Q: What is the target, and where does the binder sit?

A: The target is acyl carrier protein phosphodiesterase. The site spans a mostly helical surface and a nearby arginine-bearing loop.

Q: Here is the target sequence: MNYLAHFHLAAVVADTVDHSRDEMLVGALLGDFVKGPLKGEWAEGLEAGIALHRRIDALTDTHPEVIALLEQLPADYRRYGGIMLDVCFDYCLTHQWGNFCSESLPDFTGQVYAVLADAEEHLPFKAKQQAQRLRQYDVLGSMHHWQTVTNMLARIGQRLRRENPLADSAEVLADYLPAIELHFLRLYPELMGSLRRG

And here is the starting minibinder: QRRSLSDLTDEDLEFMIALSRLRDRIDDIVDEYADGDDEDEDDYYAYSLLEVLADSFYDAIYQVYNEIFEEAIRRRQ

Backbone model:
């Protein structure tokens, strides 16, 4: 899953656990930056949010709806399919937002940005930079634009050392978008249900 | 028959997650050893072989996933 889905699923789980919603949201960001075993170095709610981020990625990567989509992609793109689908799923989530959240997308993203800003002084430098970028450009809200998907995949491709097709990958995703949306509508409710129970 | 995460035992899911981590690790190794300079023919062949092996592992991992789900569904029948 990508940024918006991680924040949303952290908010969903926060309603069912004895951890701070704000710490769960901060932990959803920290999951991309905190490495190695969780040993109590972070506040309990932050570590719960980091663990949840890792659990979401594990369940997504092994989900049968995701595996079925990866099998449909052209062979040249299959190695990058996980990255491509994670970004595309945030796009799908924005277009289906009313099905999964009672708050409007601007109200939810505004809450996330405020929570991250309040925690900013305690974030590792790279996490702080990412939180500032998300707010400055409204990255979470901008995911409803296909151009944001294109730009994000191209930027990811520029960071990889090996040659890769990510600069052109949004055009490939566009051909599969109806199938991706159908699989997302099956995948996402199952993830929400699974994460709430446990 | 439609596949679901609920068809898996915890052991099956843990094994599938371990294979996903192995795939990610293989991709990191390929990226680490990627070389934009192909003037060294031996280095070029080494990286080409590594990519072929990574493709083979990728295909094998997804075949194993399909077999795990097929067996899980058979156990419910």
């Amino acid at each position: 899953m990508n940024y918006l889905a991680h924040f949303h699923l952290a908010a969903v789980v926060a309603d069912t656990v004895d951890h701070s919603r704000d710490e769960m949201l901060v932990g959803a960001l920290l999951g991309d930056f905190v490495k190695g075993p969780l040993k109590g170095e972070w506040a309990e709610g932050l570590e719960a949010g980091i663990a949840l981020h890792r659990r979401i990625d594990a369940l997504t990567d092994t989900h049968p709806e995701v595996i079925a989509l990866l099998e449909q992609l052209p062979a040249d793109y299959r190695r990058y399919g996980g990255i491509m689908l994670d970004v595309c799923f945030d796009y799908c989530l924005t277009h289906q937002w009313g099905n999964f959240c009672s708050e409007s997308l601007p109200d939810f993203t505004g809450q996330v940005y405020a929570v991250l800003a309040d925690a900013e002084e305690h974030l590792p430098f790279k996490a702080k930079q990412q939180a500032q970028r998300l707010r400055q450009y409204d990255v979470l809200g901008s995911m409803h634009h296909w151009q944001t998907v294109t730009n994000m995949l191209a930027r990811i491709g520029q960071r990889l050392r090996r040659e890769n097709p990510l600069a052109d990958s949004a055009e490939v995703l566009a051909d599969y978008l109806p199938a991706i949306e159908l699989h997302f509508l099956r995948l996402y409710p199952e993830l929400m249900g699974s994460l709430r129970r446990g | 028959q439609r596949r679901s995460l609920s068809d898996l035992t915890d052991e099956d899911l843990e094994f599938m997650i371990a294979l996903s981590r192995l795939r990610d690790r293989i991709d990191d190794i390929v990226d680490e050893y990627a070389d934009g300079d192909d003037e060294d023919e031996d280095d070029y062949y080494a990286y080409s072989l590594l990519e072929v092996l990574a493709d083979s592992f990728y295909d094998a991992i997804y075949q194993v996933y399909n077999e795990i789900f097929e067996e899980a569904i058979r156990r419910r029948q």

How do they meet?

A: The binder's opening loop lies by target Pro64 and Glu190. Its first helix runs past target Asp61 toward Arg161 and Arg162, and its second faces target Ile67, Leu70, Arg78 and Arg79. All structures and binding effects here are predictions, not measurements. Each trial mutates the parent, the best design so far.

Q: What happens with D31Y and D55G?

A: Predicted affinity decreases, so the parent stays. Binder Asp31 hydrogen-bonds to the backbone of target Arg161 and Arg162, while binder Asp55 forms a salt bridge with target Arg79. The variant cannot be placed reliably. Tyrosine may fit the arginine loop poorly, or glycine may loosen the second helix.

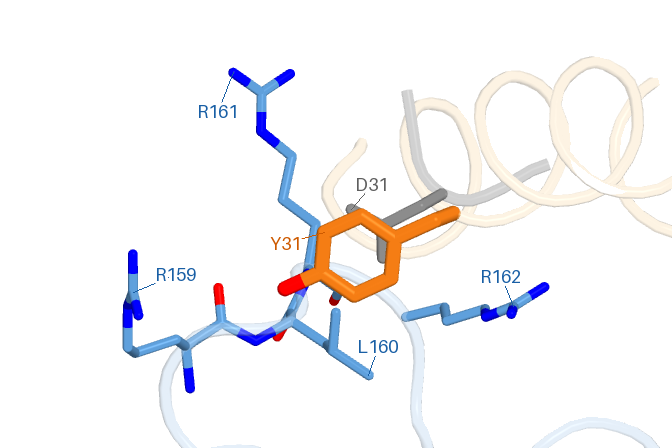
D31Y laid onto the parent's pose near target Arg161 and Arg162, with the old side chain gray, the new one orange and target residues blue. The close-ups each come from a single predicted structure, whose polar contacts are dashed; only those that persist from model to model count as bonds in the text.

Q: What about S20N, D59E and Y62L?

A: The predicted effect is positive, and all three carry forward. Binder Asn20 keeps serine's hydrogen bond to target Asp61 and adds packing. In the second helix, Glu59 reaches target Arg78 for a salt bridge that the shorter aspartate lacks. Binder Leu62 rests against that arginine, whereas tyrosine lies on target Ile67 and Leu70. Elsewhere, binder Asp27 and Asp31 gain salt bridges to target Arg79 and Arg162, and binder Tyr47 bonds to target Glu163's backbone. No single mutation can take the credit.

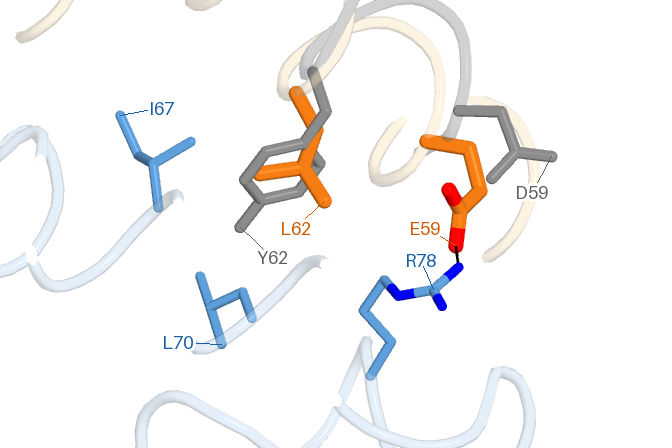
Y62L and D59E beside target Ile67, Leu70 and Arg78.

Q: How does L13P fare?

A: Predicted affinity decreases sharply. Leu13, in the binder's first helix, touches target Leu59, but the proline variant has no dependable placement. Proline lacks the backbone hydrogen that a helix needs, so it probably distorts this one.

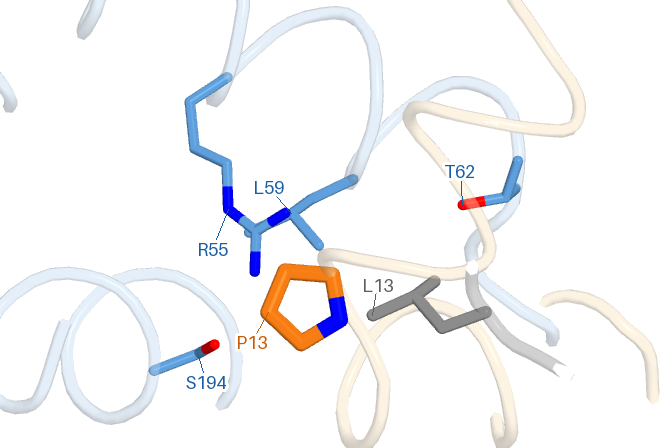
L13P laid onto the parent's pose near target Leu59 and Thr62.

Q: And L5M, D27L and Y47Q?

A: The predicted effect is strongly negative, and the binding arrangement becomes uncertain. In the parent, loop residue Leu5 nestles against target His63 and Pro64, binder Asp27 pairs with target Arg79, and binder Tyr47 bonds to target Glu163's backbone. Removing an acid among arginines may hurt, though the trial does not isolate that change.

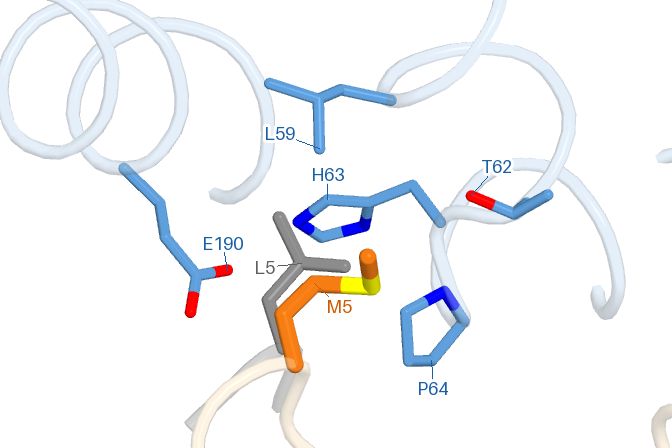
L5M near target His63, Pro64 and Glu190.

Q: What do L5K, M16Q and Y58D do?

A: They greatly decrease predicted affinity, leaving no trustworthy complex. The parent's Leu5, Met16 and Tyr58 lie against target Pro64, Thr62 and the Arg78–Arg79 pair, respectively. Each replacement is charged or polar, so lost hydrophobic packing is a plausible cause.

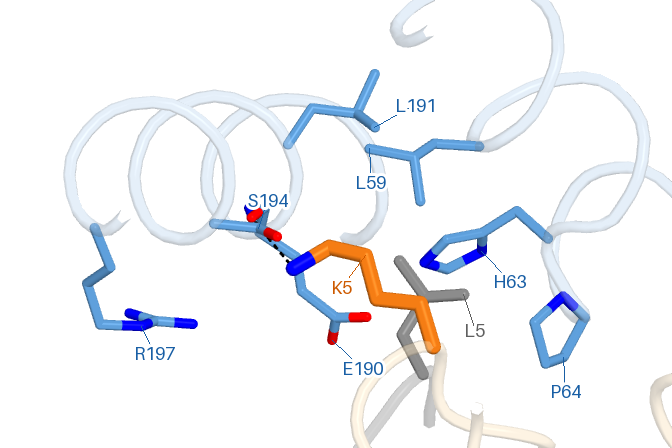
L5K near target Leu59, His63 and Glu190.

Q: What about R3P, L5M and L13K?

A: Predicted affinity is essentially unchanged, and the parent stays. Binder Pro3 touches target Pro64 as arginine does. Binder Met5 gives up that proline but keeps target His63 and the backbone bond to Glu190. Binder Lys13 loses leucine's contact with target Leu59, and hydrogen bonds from binder Ser4 and Tyr58 disappear, suggesting that these contacts are dispensable.

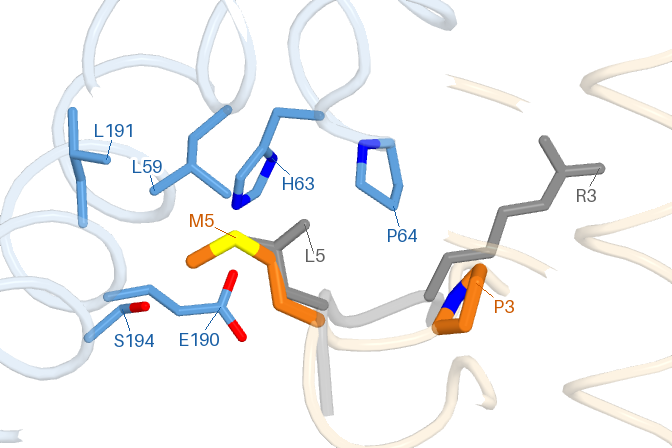
L5M and R3P beside target His63, Pro64 and Glu190.

Q: What does F69Y do?

A: It increases predicted affinity and joins the parent. In the binder's second helix, the ring still lies on target Pro64 and now also meets Ile67, while the added hydroxyl can hydrogen-bond to target Thr62's backbone. These gains apparently outweigh a lost salt bridge between binder Arg2 and target Glu65.

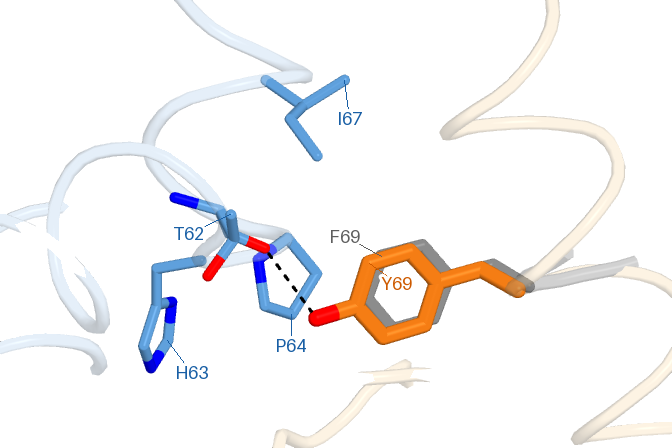
F69Y beside target Thr62, Pro64 and Ile67.

Q: And E59G with Y69H?

A: The predicted effect is strongly negative. Binder Gly59 loses the salt bridge to target Arg78 and may weaken the helix. Binder His69 retains target Thr62 and Pro64 but no longer reaches Ile67. Either mutation could contribute.

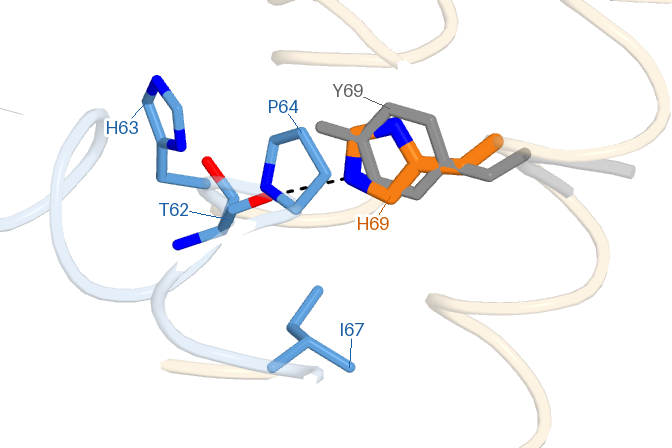
Y69H beside target Thr62, Pro64 and Ile67.

Q: How do S6D, R23K and N66Y fare?

A: Predicted affinity decreases greatly. Where the binder's loop serine only grazes target Glu190, Asp6 brings a like charge close to it, though it also pairs with target Arg197. Binder Lys23 loses a faint contact with target Asp61, and binder Tyr66 loses asparagine's hydrogen bond to target Glu71. The repulsion and the missing bond are both plausible causes.

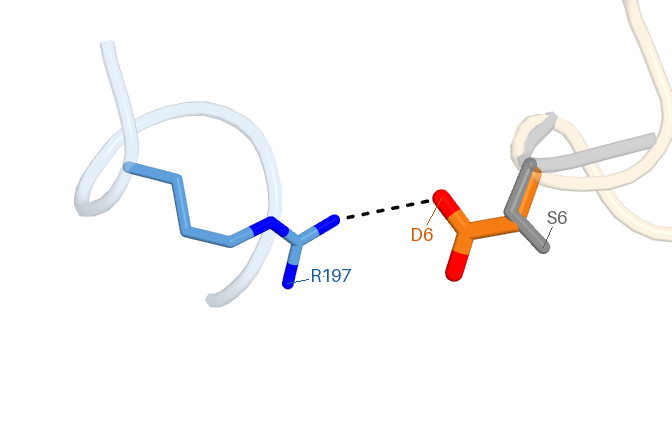
S6D beside target Arg197.

Q: What about L5W, Y33F and V52A?

A: A large decrease in predicted affinity follows. Binder Trp5 extends leucine's contacts to target Leu191 and Ser194, but binder positions 4 and 5 lose their hydrogen bonds to target Glu190. The bulky ring may displace the loop. Binder positions 33 and 52 have no lasting target contact before or after, although they could affect the fold.

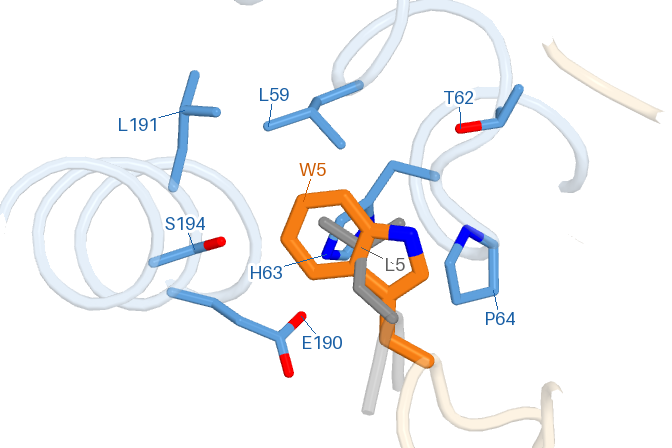
L5W among target Leu59, His63, Glu190, Leu191 and Ser194.

Q: What comes of R2L and A34D?

A: The predicted effect is negative. Binder Leu2 replaces a like-charge encounter with packing against target Arg186, and binder Asp34 touches target Arg161 and Arg162 as alanine does. Binder Arg23 and Tyr65 gain contacts, while binder Asp27 leaves target Arg162. These shifts do not readily explain the decline.

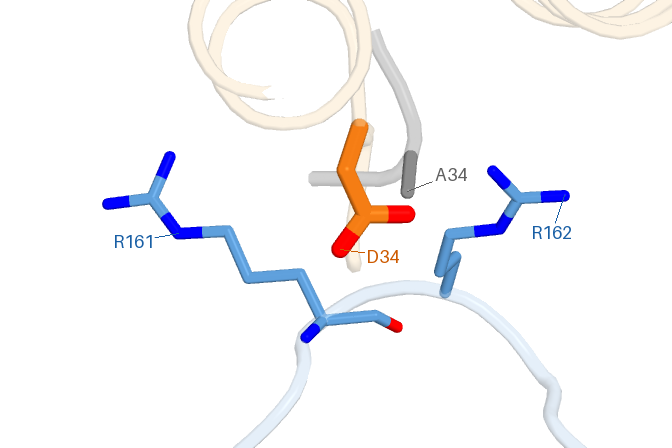
A34D beside target Arg161 and Arg162.

Q: And I17V, D31S and A34M?

A: Predicted affinity decreases steeply. Binder Val17 still touches target Ala58, and binder Met34 adds a backbone hydrogen bond to target Arg161. However, binder Ser31 loses aspartate's salt bridge and hydrogen bond to target Arg162, and binder Asn20 leaves target Asp61. As with D31Y, losing the acid may matter, though neither trial isolates it.

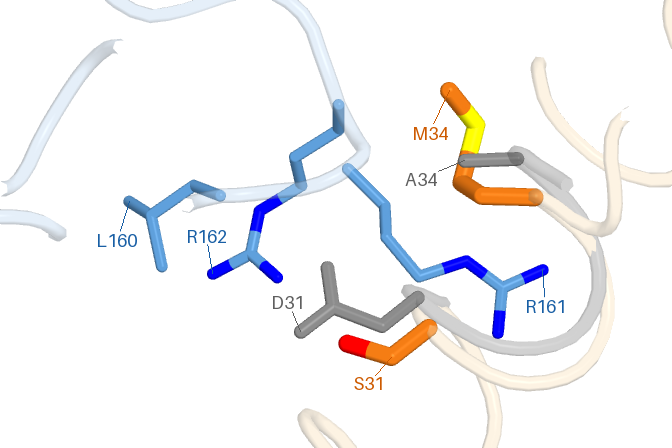
D31S and A34M beside target Leu160, Arg161 and Arg162.

Q: What happens with A46I and L62Q?

A: Their predicted effect is negative. Binder position 46 makes no stable target contact either way. Binder Leu62 fits against target Leu70 and Arg78 in the parent, whereas glutamine only brushes target Ile67 and Leu70. A polar amide probably suits this greasy patch less well.

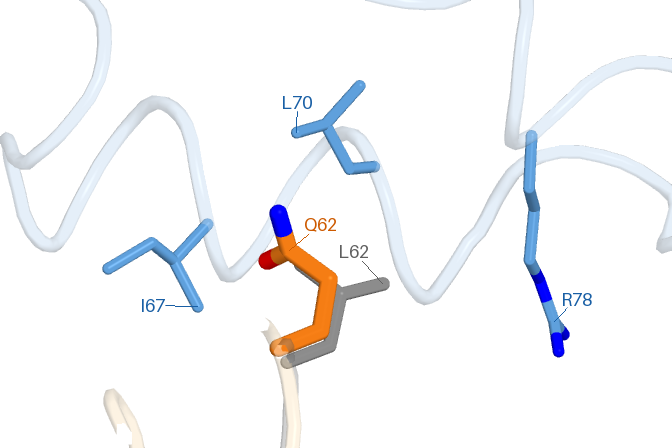
L62Q near target Ile67, Leu70 and Arg78.

Q: How about S4N and D35M?

A: The predicted effect is neutral, so neither is kept. Binder Asn4 loses serine's hydrogen bond to target Glu190, and binder Met35 stays against target Arg161 without aspartate's salt bridge. Neither polar loop contact appears essential.

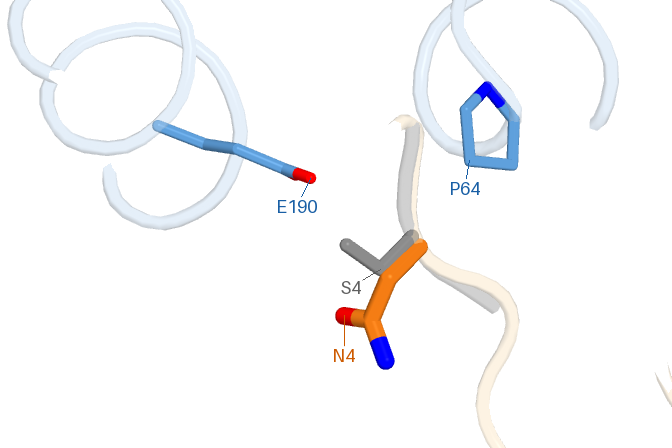
S4N near target Pro64 and Glu190.

Q: What does Y69H do alone?

A: Predicted affinity decreases sharply, even with binder Glu59 intact. Histidine again keeps the bond to target Thr62's backbone and the contact with Pro64, but loses Ile67. This suggests that the position needs a larger, more hydrophobic ring, and that the hydrogen bond is not enough.

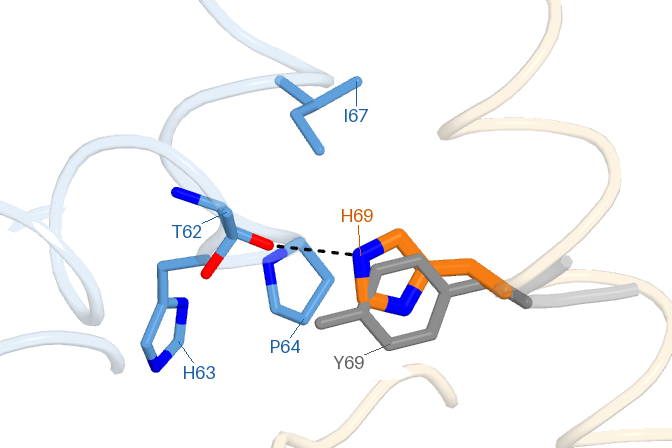
Y69H near target Thr62, His63, Pro64 and Ile67.

Q: What about D55N and Y58F?

A: Predicted affinity increases, and both enter the parent. In the second helix, Asn55 gives up aspartate's salt bridge and only skims target Arg79. Binder Phe58 lies against target Arg78 and Arg79, where the parent's tyrosine meets only Arg79. Better ring packing along the arginines may offset the lost charge pair, but the two effects cannot be separated.

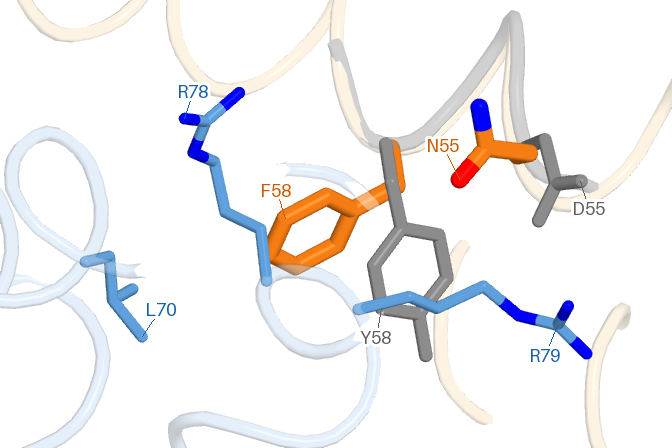
Y58F and D55N beside target Leu70, Arg78 and Arg79.

Q: And E59L with Y69R?

A: The predicted effect is strongly negative, with no reliable docking. Leucine cannot reproduce binder Glu59's salt bridge to target Arg78, and flexible, charged arginine is probably a poor substitute for binder Tyr69 against target Pro64 and Ile67.

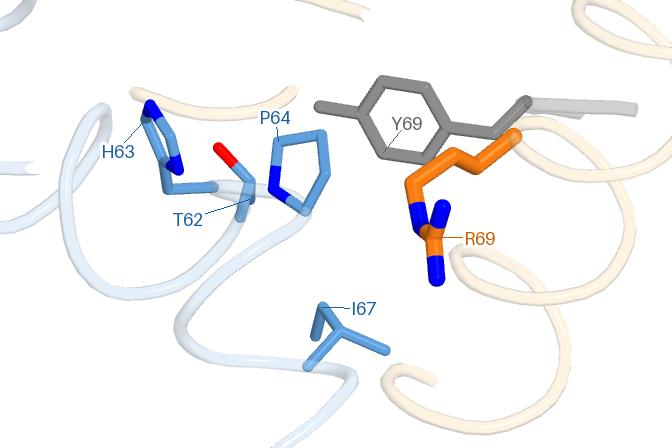
Y69R near target Thr62, Pro64 and Ile67.

Q: How does N66K fare?

A: It greatly decreases predicted affinity. Binder Asn66 hydrogen-bonds to target Glu71, and although lysine might seem a natural partner for that acid, the variant's placement is uncertain. Taken with the trial containing N66Y, this suggests that a short polar side chain fits best.

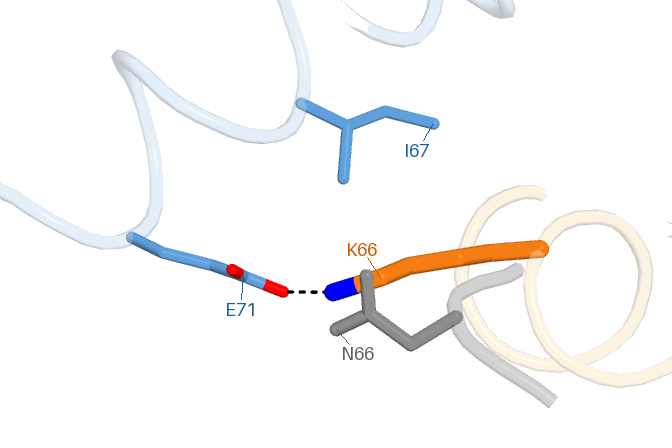
N66K beside target Ile67 and Glu71.

Q: Which design is best overall?

A: The one carrying S20N, D55N, Y58F, D59E, Y62L and F69Y. Its predicted affinity is far above the start's, and its interface is modelled with confidence.

Its sequence is: QRRSLSDLTDEDLEFMIALNRLRDRIDDIVDEYADGDDEDEDDYYAYSLLEVLANSFFEAILQVYNEIYEEAIRRRQ

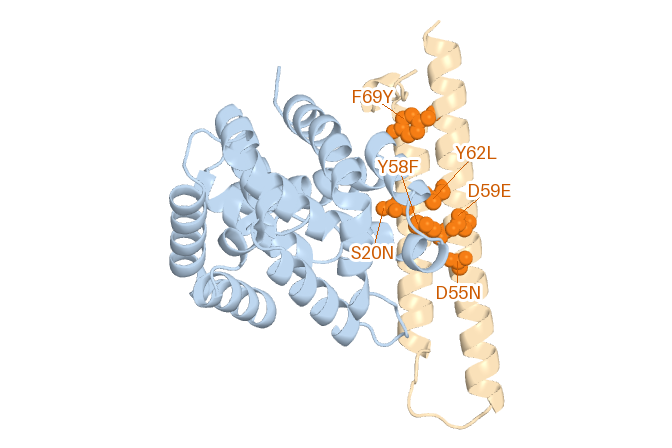
The final complex, with the target pale blue, the binder pale orange and side chains that differ from the start as orange spheres.

Q: What does this target want from a binder?

A: The predictions favor hydrophobic packing along the binder's second helix, with acids facing the target's arginines. Binder Tyr69 has the clearest support, covering target Pro64 and Ile67 while bonding to Thr62. Binder Phe58 and Leu62 supply nonpolar surfaces for target Leu70, Arg78 and Arg79. Binder Asp27, Asp31 and Glu59 pair with target Arg79, Arg162 and Arg78, respectively, though their support comes from combined mutations. Short amides at binder positions 20 and 66 suit target Asp61 and Glu71, and leucine or methionine at binder position 5 fits beside target His63.

On the binder, the predictions disfavor proline at helical position 13, histidine at 69 and lysine at 66. Less directly, they argue against glycine in the second helix, a bulky or charged residue at 5, and trading the packing at 58 or 62 for aspartate or glutamine.